Student: The target is the archaeal H/ACA RNA-protein complex protein Gar1: MRRLGTVLHISKRGSIILRTEKTPPVGSRSIVLDKKAKEVGVIIDVFGPVKEPYVAVRPKSDIDTSKLIGQMLYLKKN

The starting minibinder is: SNKEFIELFEKIAREVIAEIVDDPELQELIFLLVLKELVKAAKESGKFILKNEKSIFNYIFALVADILENPEKESLEGFSKDDFDSFDFSKHIQ

Backbone model:
């Protein structure tokens, strides 16, 4: 797994918002992990500046997203 | 067009800010800070990923959240509404 970015905040609709240095792939194959390699969710959108874009992650239903603020998340390698 | 983008961005920015902030003076300050950040990001990044109204909404929400969390980093020094109004965003939108 590689570093994706630190969680900035949770959106009004419950998505995890972070910034990253490289535009990641979007879709159900773009699995996001915590530091213990536990699956957090999938990338559903990328927006904002190309250089440091914002990433929206849809969390799995068993994830307490409020506890993720300030935590580093990771992109699962194929 | 650039005019259509500017009008849409401002409309959404005012809507997002009005949902979060009650104080009219603070609303206007944050509005100008959001506009400043868009111009700064265009100059520094070159391109934006702002495909539709949802992307614009999400971007503005992220900017407002960052401004409110880090108010000591924010300043309107060297920026006016005229800088935004005269800026050509058309070559910066992906």
């Amino acid at each position: 797994m590689r570093r994706l970015g630190t969680v900035l905040h949770i959106s009004k609709r419950g998505s995890i918002i972070l910034r990253t240095e490289k535009t990641p792939p979007v879709g159900s194959r773009s699995i996001v992990l915590d530091k213990k390699a536990k699956e957090v969710g999938v990338i559903i959108d990328v927006f904002g500046p190309v250089k440091e874009p914002y990433v929206a992650v849809r969390p799995k239903s068993d994830i307490d997203t409020s506890k993720l603020i300030g935590q580093m998340l990771y992109l699962k390698k194929n | 067009s650039n005019k259509e983008f500017i009008e849409l961005f401002e409309k959404i920015a005012r809507e997002v800010i009005a949902e979060i902030v009650d104080d009219p003076e603070l609303q206007e300050l944050i509005f100008l800070l959001v506009l400043k950040e868009l111009v700064k990001a265009a100059k520094e990044s070159g391109k934006f990923i702002l495909k539709n109204e949802k992307s614009i909404f999400n971007y503005i929400f992220a900017l407002v959240a960052d401004i409110l969390e880090n108010p000591e980093k924010e300043s309107l020094e060297g920026f006016s509404k005229d800088d935004f109004d005269s800026f050509d965003f058309s070559k910066h939108i992906q």

Tutor: All structures and effects on binding here are computed predictions, not measurements.

Student: The first design is F57Y, in helix 3, where the binder's Phe57 has no steady target contact. Is it beneficial, detrimental or neutral?

Tutor: Neutral, by prediction. Tyr57 makes no steady contact either, so the starting design remains our reference.

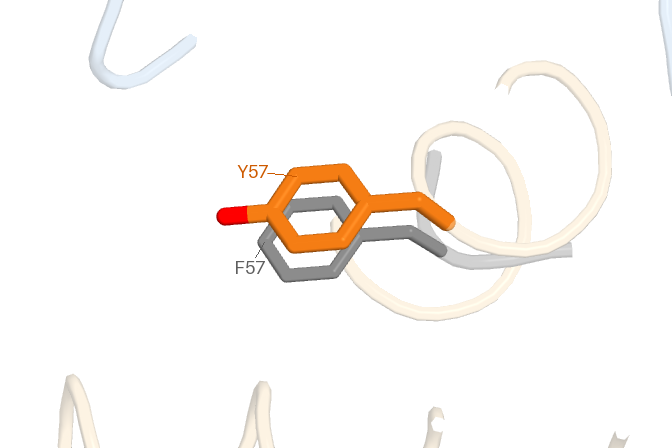
F57Y, with the old side chain gray and the new one orange; target residues, blue in other close-ups, are too distant to be drawn. Throughout, dashed lines are the polar contacts of just the one model drawn; the discussion ignores those that don't recur across predictions.

Student: Glu69, in helix 3, grazes the target's Leu8. Does E69S improve binding over the reference?

Tutor: No, predicted binding is on a par. Ser69 has no lasting contact. The binder's Lys54 is no longer near the like-charged target Arg13, but with no evident benefit.

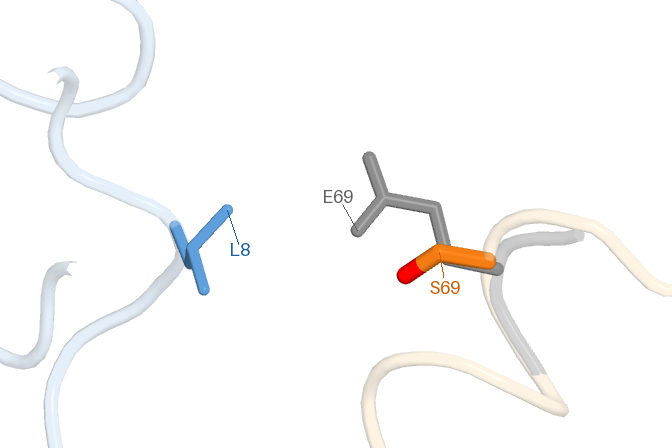
E69S beside the target's Leu8.

Student: Ala65, also in helix 3, rests against the target's His9. Would you keep A65V or drop it?

Tutor: Keep it; predicted binding improves, and this becomes the reference. Val65 also meets His9, and its larger nonpolar side chain may cover the ring better. The binder's Lys54 again parts from the target's Arg13, but that did not help E69S.

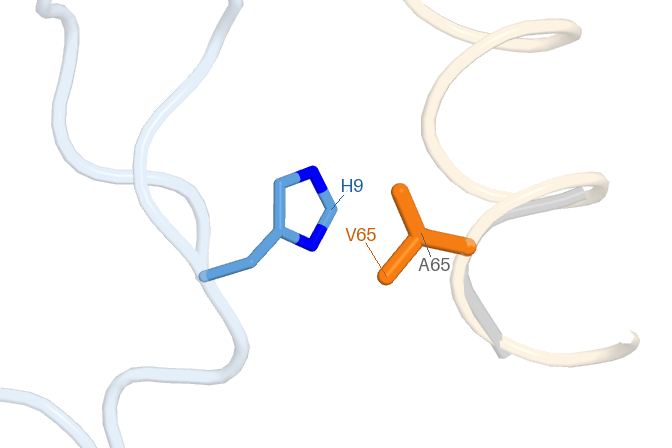
A65V beside the target's His9.

Student: The binder's loop residue Phe48 lies against the target's Gly48 and Pro49. Which label fits F48V?

Tutor: Beneficial, with a large predicted gain, so it joins A65V in the reference. Val48 touches only Gly48, so added contact cannot be the reason. Perhaps a compact, beta-branched residue helps the binder's loop lie extended along the target's backbone.

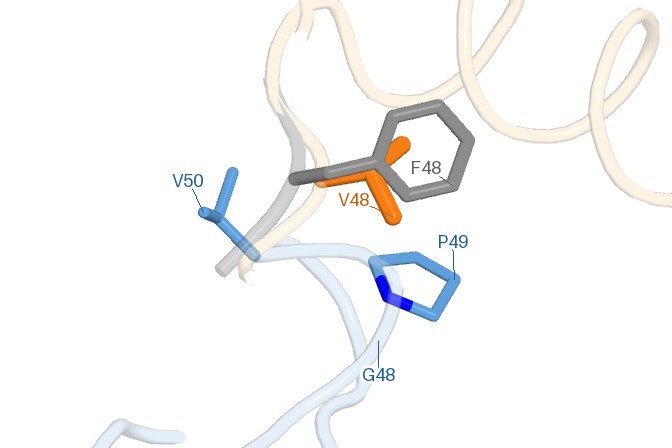
F48V with the target's Gly48, Pro49 and Val50.

Student: In this reference, Phe57 brushes the target's Lys12. Does F57Y improve binding here?

Tutor: No, it is predicted to stay level. Tyr57 only brushes Lys12 too, and its hydroxyl seems to find no useful partner.

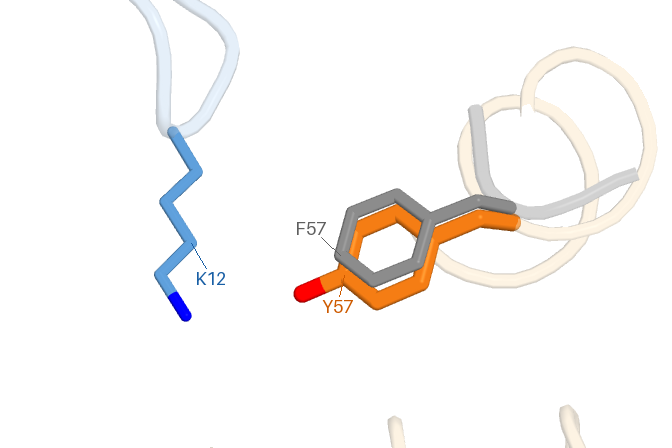
F57Y beside the target's Lys12.

Student: Ala62, in helix 3, sits against the target's Tyr54. Would you keep A62T?

Tutor: Either way; modelled binding doesn't shift, so Ala62 stays. Thr62 reaches the target's His9 as well as Tyr54, while the binder's Tyr59 loses the target's Pro49. Gain and loss may cancel.

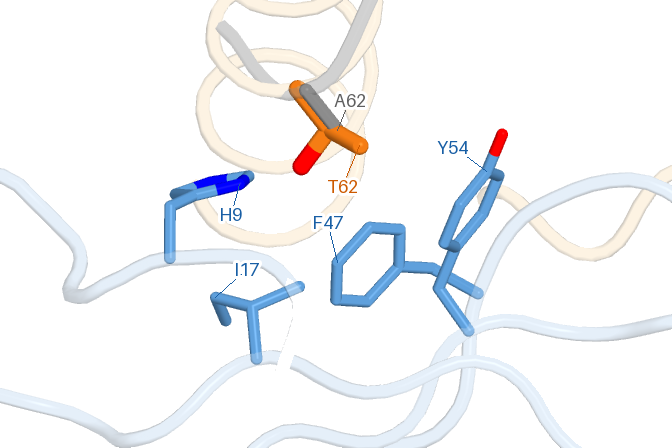
A62T with the target's His9, Ile17, Phe47 and Tyr54.

Student: Ser45, in helix 2, touches the target's Pro49 and Lys51 and hydrogen-bonds to the backbone of Val50 and Lys51. How would you label S45W?

Tutor: Detrimental, with a large predicted loss. Trp45 still touches Pro49 and Lys51 but makes neither hydrogen bond. The binder's Ala41 also loses Pro49, and its Glu44 loses a backbone hydrogen bond to Lys51. The bulky ring probably pries this snug region apart.

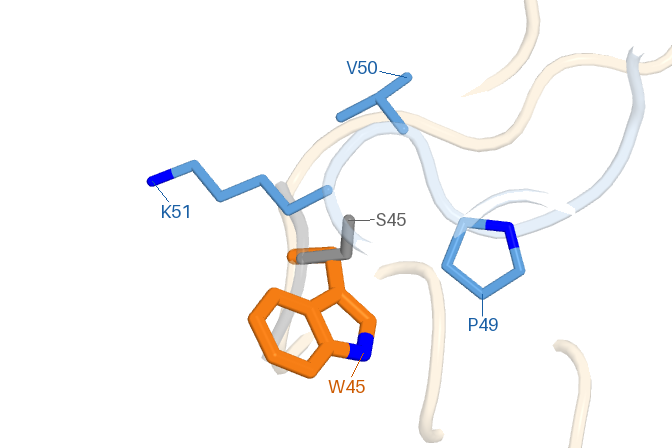
S45W with the target's Pro49, Val50 and Lys51.

Student: Does S45E, replacing that same hydrogen-bonding serine, improve on the reference?

Tutor: No, predicted binding declines sharply. Glu45 retains the packing and the bond to the target's Lys51 backbone, but the Val50 bond goes, as does the one from the binder's Glu44. Both replacements suggest that serine's small size and hydroxyl matter, even with a positive lysine nearby.

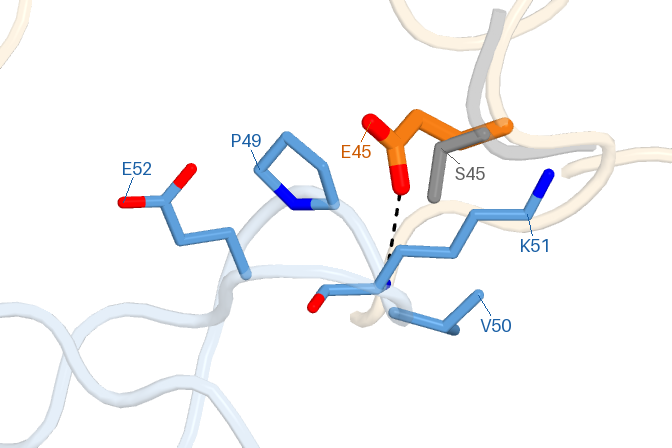
S45E with the target's Pro49, Val50, Lys51 and Glu52.

Student: Ile20, in helix 1, has no consistent target contact. Do we keep I20Y or drop it?

Tutor: Drop it; binding is expected to suffer. Tyr20 just skims the target's Lys12, which doesn't explain the loss. The ring might disturb the binder's own packing.

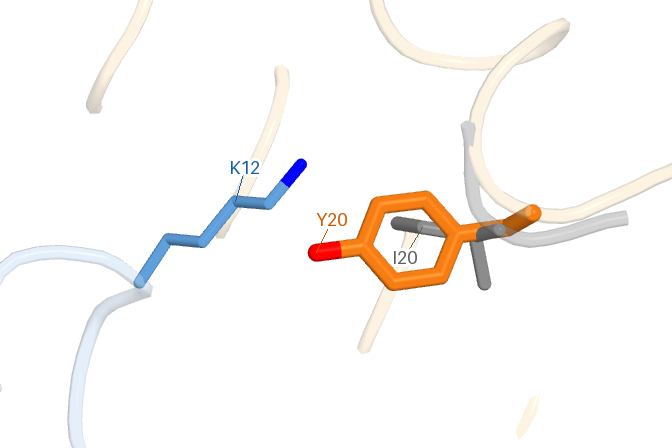
I20Y beside the target's Lys12.

Student: Its neighbor Glu19 forms a salt bridge with the target's Lys12. Is E19W beneficial, detrimental or neutral?

Tutor: Neutral in the predictions, so Glu19 stays. Trp19 leans on Lys12, as the binder's Phe57 now does. Packing along lysine's hydrocarbon stem may make up for the lost charge pair.

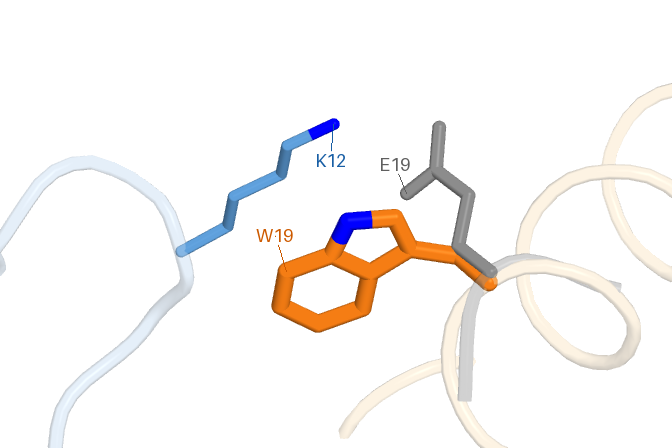
E19W beside the target's Lys12.

Student: The binder's loop residue Ile49 nestles against the target's Val46, Phe47 and Val50, and bonds backbone to backbone with Gly48. Does I49N improve binding?

Tutor: No, predicted binding falls steeply. The binder cannot be placed reliably, so the new contacts are unknown. A polar amide is probably a poor match for this hydrophobic patch.

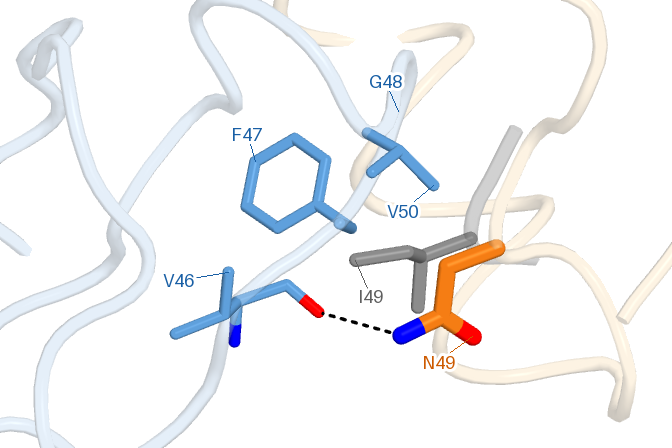
I49N with the target's Val46, Phe47, Gly48 and Val50.

Student: Lys47, in the same binder loop, touches the target's Val50, and their backbones share a hydrogen bond. Would you keep K47M?

Tutor: Either way; computed binding holds steady, and Lys47 stays. Met47 preserves both interactions, suggesting that the charge contributes little.

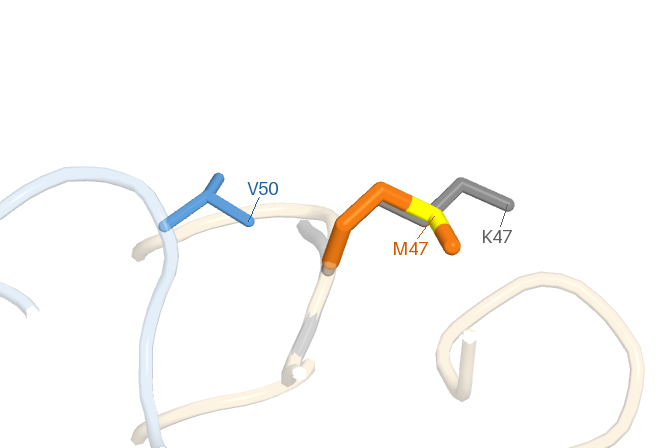
K47M beside the target's Val50.

Student: Gln94, at the binder's C-terminus, only just reaches the target's Val50. What is the label for Q94W?

Tutor: Detrimental, as modelled. Trp94 settles against Val50, so the contacts don't explain the decline. More contact need not make a better design.

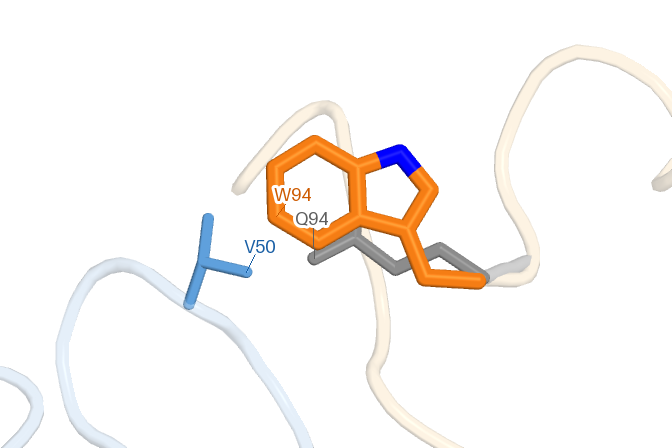
Q94W beside the target's Val50.

Student: Phe61, in helix 3, rests on the target's His9. Does F61E improve on the reference?

Tutor: Yes, predicted binding improves, and the mutation is carried forward. Glu61 trades His9 for contact with the target's Ser11 and a hydrogen bond to its Lys12 backbone. A carboxylate can accept a bond from a backbone amide, which probably suits this polar spot better than a phenyl ring.

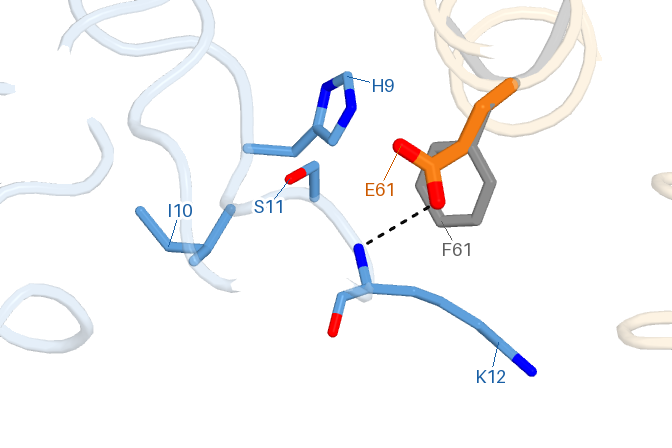
F61E with the target's His9, Ile10, Ser11 and Lys12.

Student: The binder's Val48 touches the target's Gly48. Would you keep V48F, which restores the starting loop residue?

Tutor: Drop it; predicted binding suffers. Phe48 touches both Gly48 and Pro49 of the target, but the binder's Ala41 loses Pro49 and its Glu19 loses the salt bridge. The ring may shift how the binder sits, and valine comes out ahead in both comparisons.

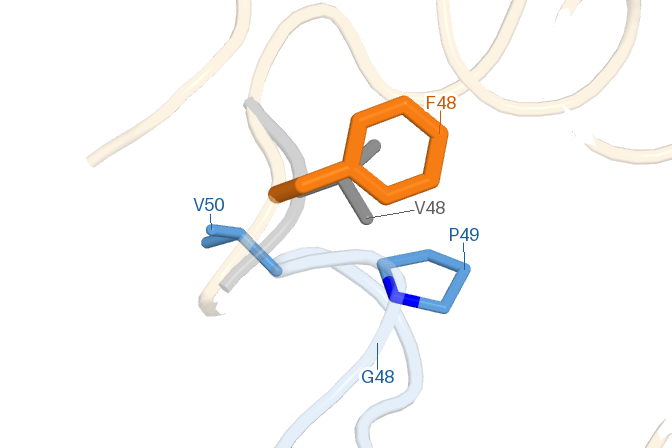
V48F with the target's Gly48, Pro49 and Val50.

Student: Back at the loop's Lys47, which packs and pairs backbones with the target's Val50, does K47L improve binding?

Tutor: No, it is predicted to match the reference, which stays unchanged. Leu47 keeps both interactions, as methionine does. The backbone likely matters more here than the choice of side chain.

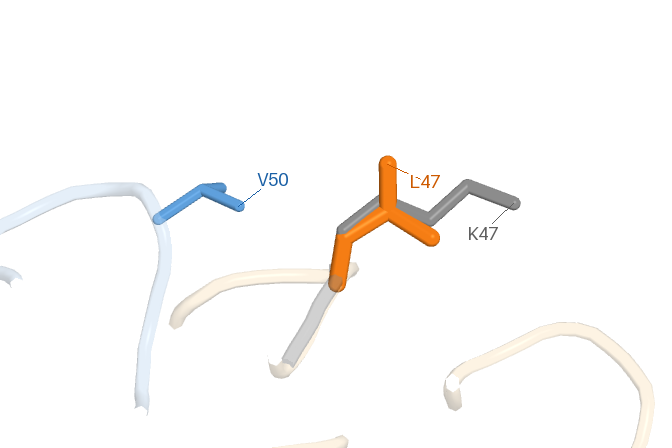
K47L beside the target's Val50.

Student: Which design is best overall?

Tutor: F48V+F61E+A65V, which has a confidently modelled interface and is predicted to bind far better than the start. Its sequence is: SNKEFIELFEKIAREVIAEIVDDPELQELIFLLVLKELVKAAKESGKVILKNEKSIFNYIEALVVDILENPEKESLEGFSKDDFDSFDFSKHIQ

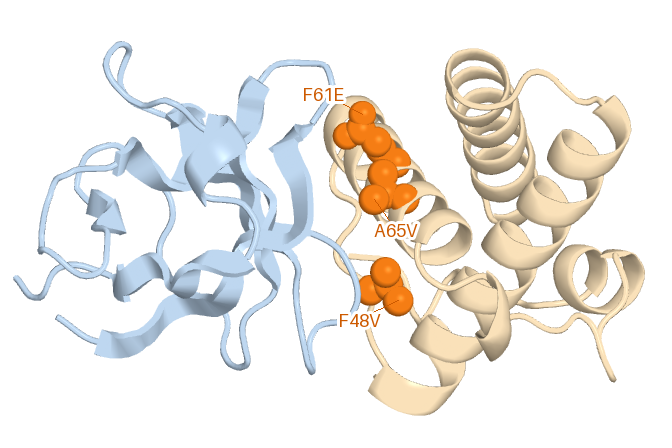
The whole final complex, with the target pale blue, the binder pale orange and the side chains of F48V+F61E+A65V as orange spheres.

Student: What does this target want from a binder?

Tutor: The predictions favor a close fit along the target's stretch from Val46 to Lys51. On the binder, that means a small, hydrogen-bonding Ser45, a compact Val48 and a hydrophobic Ile49, with backbone pairing through positions 47 and 49. Position 47 accepts lysine, methionine or leucine. The binder's Asn58 and Tyr59 also cover the target's Phe47, and its Ser55 bonds to the target's Asp45, though no mutation tests those three.

Near the target's His9 to Lys12, the predictions favor a hydrogen-bond acceptor, glutamate, at binder position 61 and valine over alanine at 65. They disfavor tryptophan or glutamate at 45, asparagine at 49, and the aromatic rings tried at 20, 48 and 94, even where a ring adds contact.